Interviewer: What chemical problem does this site pose?

Designer: The target, an inhibitor I9 domain-containing protein from Rhizoctonia solani, presents strands bearing leucine and tyrosines, beside a loop rich in glutamate. A nanobody has to cover nonpolar surface while accommodating nearby charges and backbone polar groups. All structures and outcomes here come from computational prediction, not measurement.

Interviewer: The target sequence is: MQPACVSITKAEDKPIADSYLVKLKEGADVEGHLDWIQGQSRKYTGTLYKCKVEYRYENIRGYAAYLSGPALDELTKRDDVQAIYENCEVEPETTE

The starting nanobody is: EVQLVESGGGLVQAGGSLRLSCVASGITLDLSALAWYRQPPGNERDWVATIINYYTFLADSVKGRFTVSRDNAKNTLYLQMNSLEPEDTATYYCWDGYRNIWGQGTLVTVSS

Predicted starting complex, target first:
Amino acid sequence: MQPACVSITKAEDKPIADSYLVKLKEGADVEGHLDWIQGQSRKYTGTLYKCKVEYRYENIRGYAAYLSGPALDELTKRDDVQAIYENCEVEPETTE
Amino acid sequence: EVQLVESGGGLVQAGGSLRLSCVASGITLDLSALAWYRQPPGNERDWVATIINYYTFLADSVKGRFTVSRDNAKNTLYLQMNSLEPEDTATYYCWDGYRNIWGQGTLVTVSS
Repeated sequence: MQPACVSITKAEDKPIADSYLVKLKEGADVEGHLDWIQGQSRKYTGTLYKCKVEYRYENIRGYAAYLSGPALDELTKRDDVQAIYENCEVEPETTE
Repeated sequence: EVQLVESGGGLVQAGGSLRLSCVASGITLDLSALAWYRQPPGNERDWVATIINYYTFLADSVKGRFTVSRDNAKNTLYLQMNSLEPEDTATYYCWDGYRNIWGQGTLVTVSS
């Protein structure tokens, strides 16, 4: 079966809970992948688990999504995923 | 409203370096997907680099030669271009992907 899960690059500072950036491999069927995500979202309707695409980054073949539990686990097993990154807050340098 | 203004373009010899700047105004705390594109003379606009939060992504043609970064305090996106080649000649544009707003562009000419 599938040999390995995609590891998740951790945010160095201020990770946003359950929010991830996902980058697909070159040549991936981006529309098919997004349809799969929508199917996953319906599968977990009514549970505490998150599965929702928030924004698509066409120039890097990627997207931002809220993902938790089994939705995240299943994503890490897909062979069309190149990388997954923890999303994080960006703040001005000076005061907080 | 939101404005993006590029600067730093010019004439440079092959092998040289330039640093482009893109100053954003009218935005507070939501520079979530900024990118550089370039349009070579007589060609279409091509993607060069994207920065999302602190993660950076580069087109294969510029990996190892270009670096994208930003300075949040100055609300400025940078493109450091090293080992420039004549094929890098283009008008370089800054793009805010969240708002779909483009800058006016800055011309880079690389001579042999």

Numbering is sequential along each chain, not by an antibody scheme. Each variant is compared with the parent, the best design so far. What does L31N do in CDR1?

Designer: Computed binding goes up, making this the new parent. The binder's Leu31 has no steady contact, whereas Asn31 brushes the target's Cys88, Glu89 and Val90. The binder's Tyr98 also gains packing and a hydrogen bond with target Tyr57, while its Ala73 loses target Glu93. The benefit may be partly indirect.

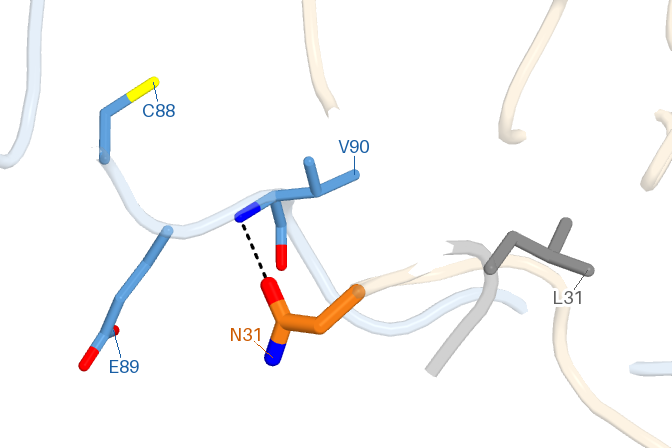
L31N near target Cys88, Glu89 and Val90, with the old side chain gray, the new one orange and target residues blue. Dashes in these pictures mark polar contacts in a single prediction; a bond that most other predictions lack is treated as absent in the text.

Interviewer: What about I52E with Y55T, both in CDR2?

Designer: Predicted affinity is far lower, so the parent stays. Its Ile52 rests against target Leu21 and Tyr57, and its Tyr55 against target Leu21, Tyr85 and Glu86, hydrogen-bonding to the Glu86 backbone. The variant has no reliable placement. Adding charge and removing a ring probably both suit this nonpolar patch poorly.

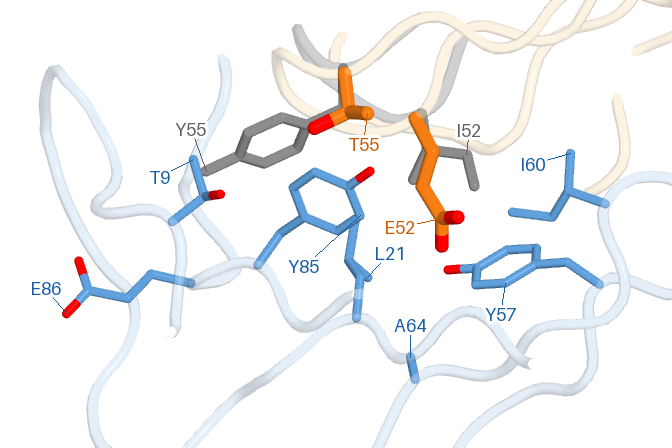
I52E and Y55T laid onto the parent's pose, near target Leu21, Tyr57, Tyr85 and Glu86.

Interviewer: And D30N in CDR1 with F57N in CDR2?

Designer: The pair is predicted to destabilize the complex greatly, leaving no dependable pose, and is dropped. The binder's Asp30 only grazes target Val90 and Pro92, while its Phe57 lies against target Lys23, Ile60 and Tyr85. Losing that ring is the likelier cause, though the mutations aren't separated.

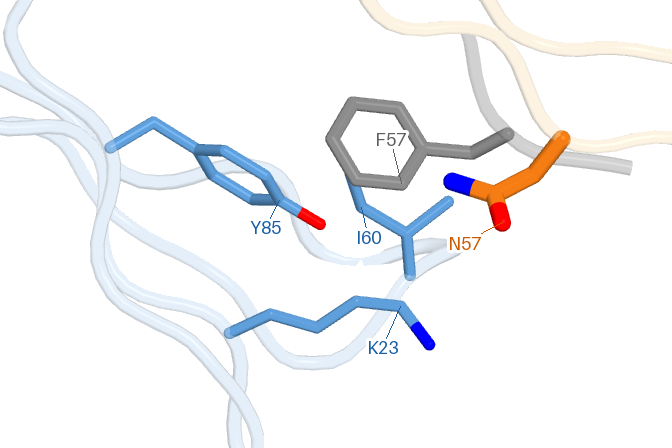
F57N beside target Lys23, Ile60 and Tyr85.

Interviewer: How does D30S fare with L58Y in CDR2?

Designer: Predicted affinity is higher, and both are carried forward. Ser30 packs against target Val90 more closely than aspartate does, and the binder's Asn53 gains packing with target Cys88. Neither residue at binder position 58 makes steady contact. Removing a negative charge near an acidic loop may help, but neither mutation can take the credit alone.

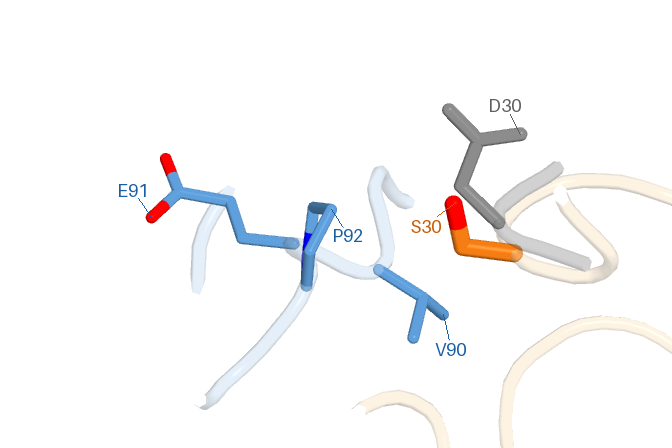
D30S beside target Val90, Glu91 and Pro92.

Interviewer: What happens with G97E in CDR3?

Designer: Computed binding is about the same, so the parent stays. Its Gly97 has no steady contact, while Glu97 packs against target Tyr55 and Tyr57 and hydrogen-bonds to target Tyr55 and the Glu58 backbone. The binder's Ala73 and Trp95 gain contacts too, but its Thr50 loses a hydrogen bond to target Asn59. The gains and losses may cancel.

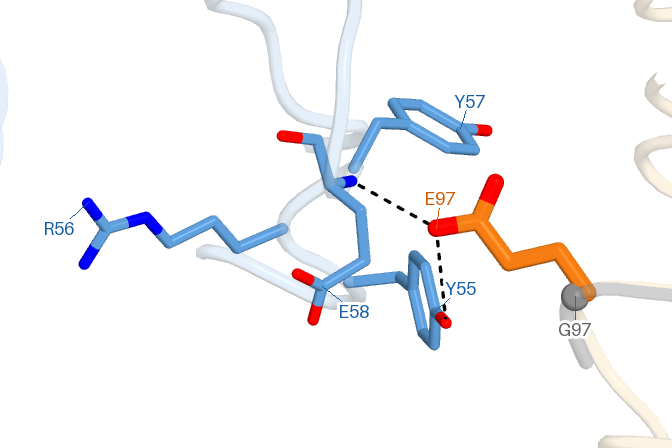
G97E beside target Tyr55, Arg56, Tyr57 and Glu58.

Interviewer: And N31D with F57R?

Designer: Computed binding goes down sharply, and both are discarded. In this parent, Asn31 hydrogen-bonds to the target's Val90 backbone. Aspartate lacks the amide's donor and brings negative charge toward glutamates, while arginine replaces the binder's Phe57 ring with positive charge near target Lys23. Either could matter, and the variant's placement is uncertain.

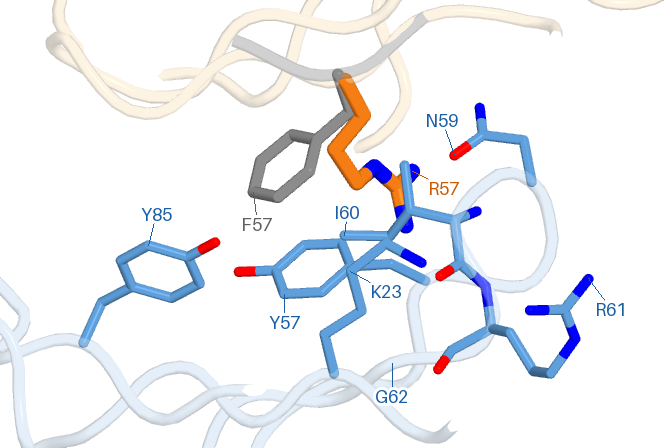
F57R laid onto the parent's pose, near target Lys23, Ile60 and Tyr85.

Interviewer: What of S30M with Y55E?

Designer: Predicted affinity is much lower, with no trustworthy pose, so neither is kept. Methionine adds bulk where the binder's Ser30 meets target Val90. Glutamate replaces the ring covering target Leu21 and Tyr85 and puts an acid near target Glu86. That seems the harsher change, though it isn't isolated.

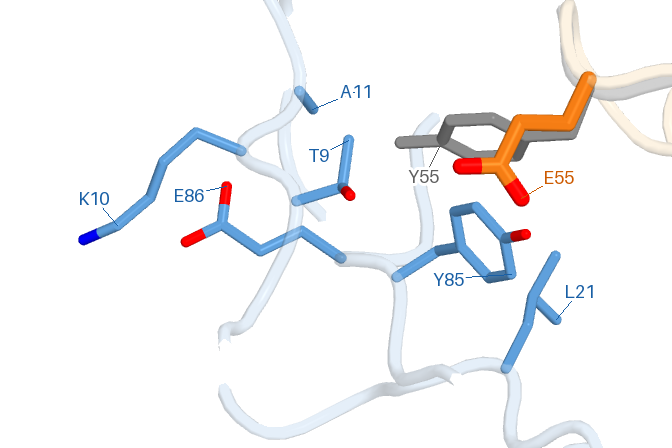
Y55E laid onto the parent's pose, near target Leu21, Tyr85 and Glu86.

Interviewer: How about Y54I in CDR2?

Designer: Predicted affinity is essentially unchanged, and the parent stays. Its Tyr54 touches target Cys88 and Val90, whereas isoleucine keeps only Cys88, and the binder's Asn53 loses its packing there. This position apparently manages without a ring.

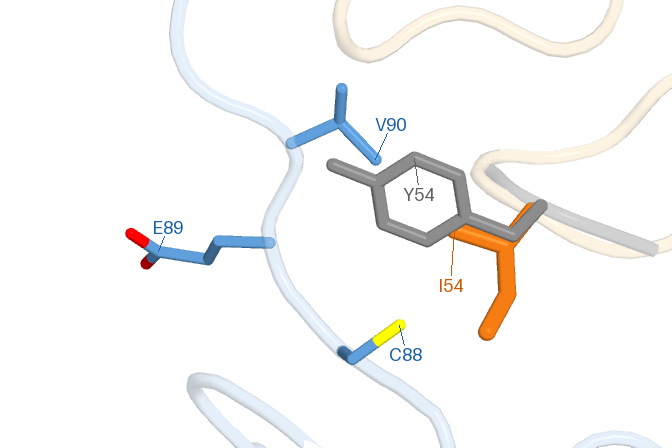
Y54I beside target Cys88, Glu89 and Val90.

Interviewer: And W95Q in CDR3?

Designer: It is predicted to destabilize the complex, so tryptophan stays. The binder's Trp95 only skims target Asn59, and glutamine makes no steady contact. Although the binder's Arg70 gains packing with target Val90, its Thr50, Asn53 and Asn72 lose hydrogen bonds to target Asn59 and the Cys88 and Glu91 backbones, respectively. The large ring may support the binding face from behind.

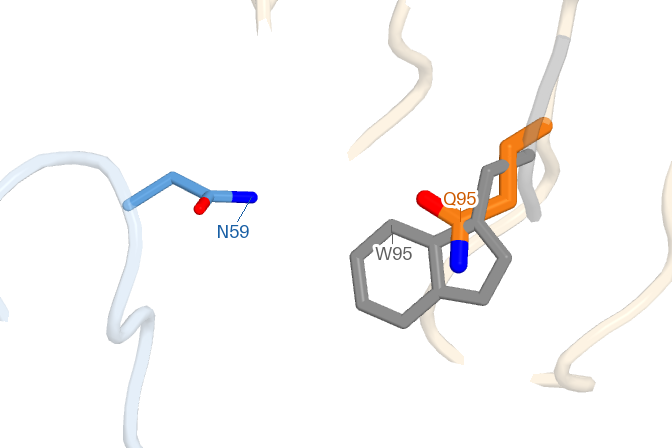
W95Q near target Asn59.

Interviewer: What does N53A do in CDR2?

Designer: It is predicted to stabilize the complex, and this variant becomes the parent. The binder's Asn53 hydrogen-bonds to target Asn87 and the Cys88 backbone and packs against Cys88 and Val90. Alanine only lightly touches those residues, so the contacts don't explain the gain. Perhaps those bonds fail to repay the cost of stripping water from the amide.

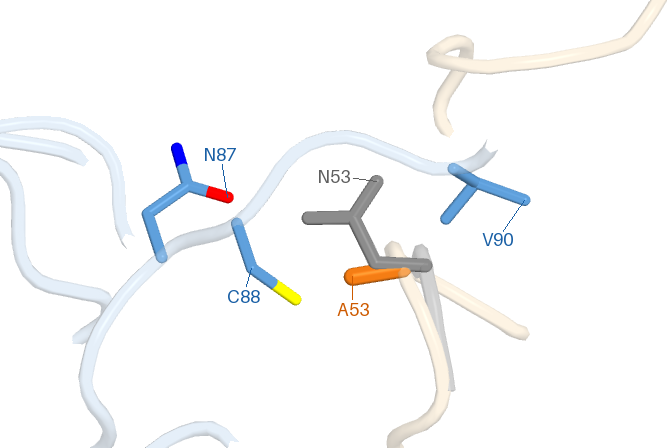
N53A beside target Asn87, Cys88 and Val90.

Interviewer: And N31I with Y98M in CDR3?

Designer: Computed binding goes down steeply, and both are dropped. Ile31 loses the bond to the target's Val90 backbone and merely grazes target Ile16, Asn87 and Cys88. Met98 still touches target Tyr55 but gives up the packing and hydrogen bond that the binder's Tyr98 makes with target Tyr57. Both losses may contribute.

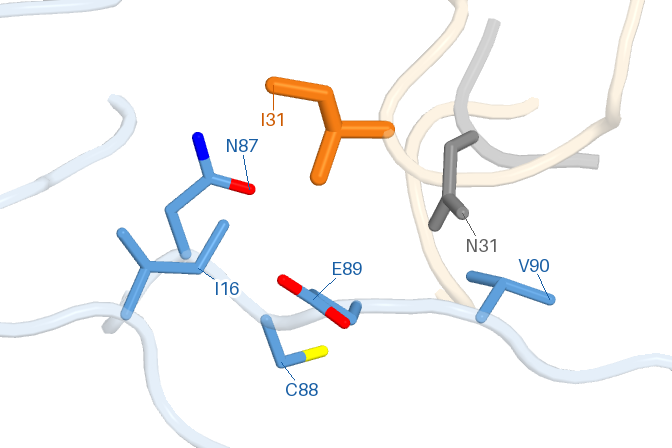
N31I near target Ile16, Asn87, Cys88 and Val90.

Interviewer: What about T50N in CDR2?

Designer: Predicted affinity is lower, so threonine stays. Both side chains pack against target Ile60, but only the binder's Thr50 hydrogen-bonds to target Asn59. The longer amide presumably puts its polar atoms out of position.

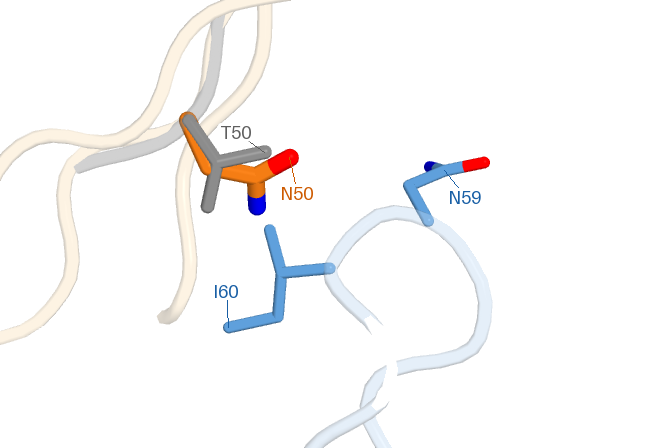
T50N beside target Asn59 and Ile60.

Interviewer: How does Y55W fare?

Designer: Computed binding goes down, and the parent stays. The binder's Trp55 keeps tyrosine's contacts with target Leu21, Tyr85 and the Glu86 backbone, and also reaches target Thr9, Lys10 and Ala11. Nothing in those contacts accounts for the decline, though the larger ring may fit less comfortably.

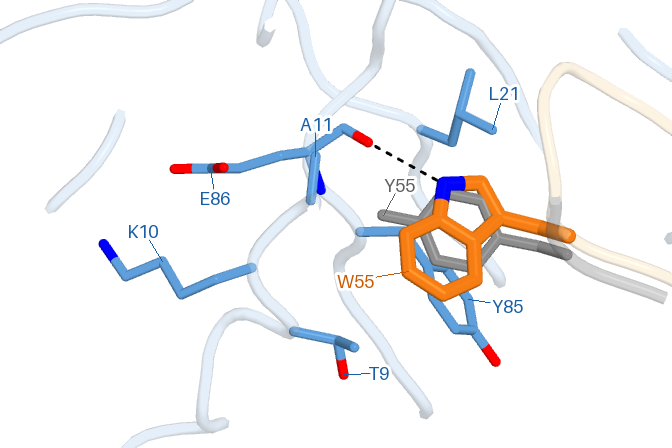
Y55W among target Thr9, Lys10, Ala11, Leu21, Tyr85 and Glu86.

Interviewer: And Y98Q?

Designer: This mutation is predicted to destabilize the complex and isn't kept. The binder's Tyr98 packs against target Tyr55 and Tyr57 and hydrogen-bonds to the latter, while glutamine hardly reaches either. A flexible amide seems a poor substitute for a ring against aromatic neighbours.

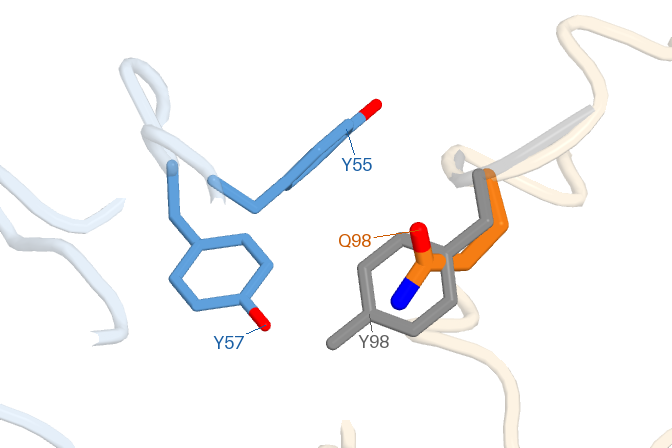
Y98Q beside target Tyr55 and Tyr57.

Interviewer: What does N31L, restoring the starting residue, do?

Designer: Predicted affinity is lower, so asparagine remains. The binder's Leu31 now packs against target Glu89 and Val90 but cannot make the side-chain hydrogen bond to the Val90 backbone. Together with L31N, this suggests that a neutral polar group suits this loop better than a greasy one.

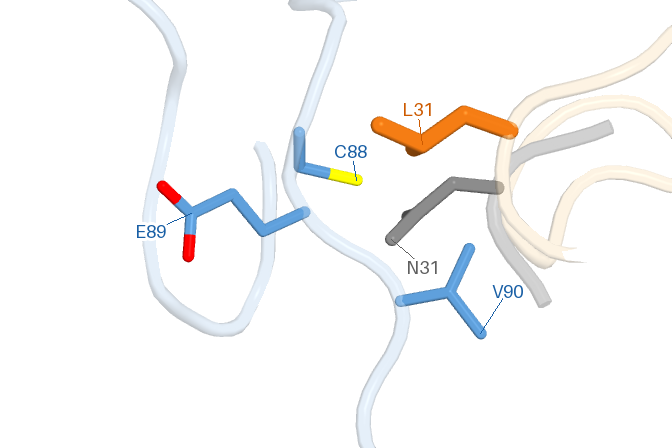
N31L beside target Cys88, Glu89 and Val90.

Interviewer: And Y55T on its own?

Designer: Computed binding goes down, and tyrosine stays. The binder's Thr55 keeps target Tyr85 but loses Leu21 and the Glu86 backbone bond. The binder's Asn31 also loses its hydrogen bond, and its Tyr54 loses target Cys88. Threonine is probably too short, and with tryptophan also disfavored, tyrosine looks suitably sized.

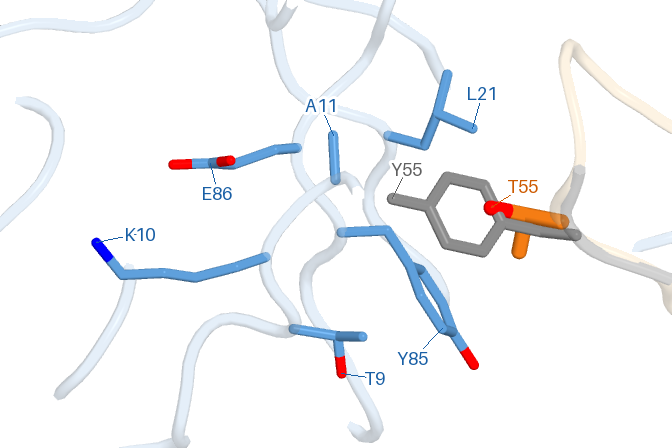
Y55T near target Leu21, Tyr85 and Glu86.

Interviewer: What about Y55R with F57L?

Designer: The pair is predicted to destabilize the complex severely and is discarded. It removes both binder rings that meet target Tyr85, along with their fit against Leu21, Lys23 and Ile60. Flexible arginine and smaller leucine probably cannot replace those flat surfaces, but with no reliable pose, the blame can't be divided.

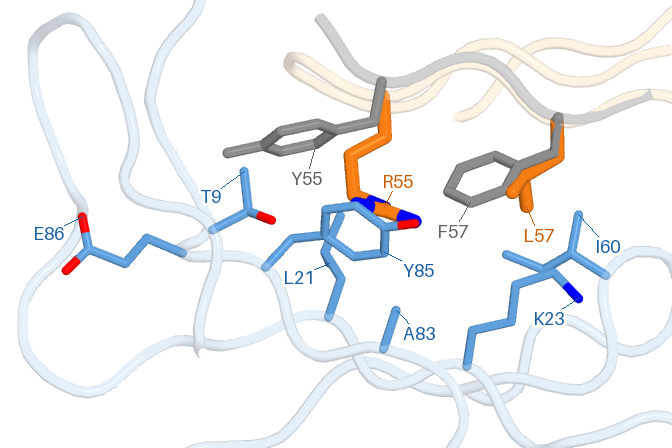
Y55R and F57L laid onto the parent's pose, near target Leu21, Lys23, Ile60 and Tyr85.

Interviewer: Which design comes out best overall?

Designer: The one carrying D30S, L31N, N53A and L58Y. Its predicted affinity is far higher than the starting design's, and its interface is modelled with confidence.

Its sequence is: EVQLVESGGGLVQAGGSLRLSCVASGITLSNSALAWYRQPPGNERDWVATIIAYYTFYADSVKGRFTVSRDNAKNTLYLQMNSLEPEDTATYYCWDGYRNIWGQGTLVTVSS

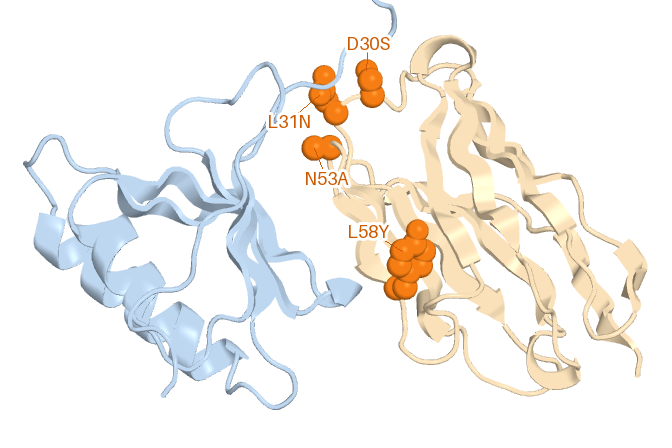
The final complex, with the target pale blue, the binder pale orange and side chains that differ from the start as orange spheres.

Interviewer: What does this target want from a binder?

Designer: The predictions favor nonpolar and aromatic cover for the strands. The binder's Ile52, Tyr55 and Phe57 share target Leu21, Tyr57, Ile60 and Tyr85, although positions 52 and 57 are changed only in paired mutations. The binder's Tyr98 meets target Tyr55 and Tyr57, and its Trp95 seems to give indirect support.

Around these, they favor neutral hydrogen-bonding groups: binder Thr50 for target Asn59, which framework Tyr37 also engages, and binder Asn31 for the target's Val90 backbone. Binder position 53 does better with alanine, position 54 tolerates isoleucine, and Ser30 is favored in company with Tyr58.

They argue against putting charge into the nonpolar patch, shrinking or enlarging the binder's Tyr55, and making position 31 greasy. They also warn against judging by contacts alone, since a side chain can touch more of this target without raising predicted affinity.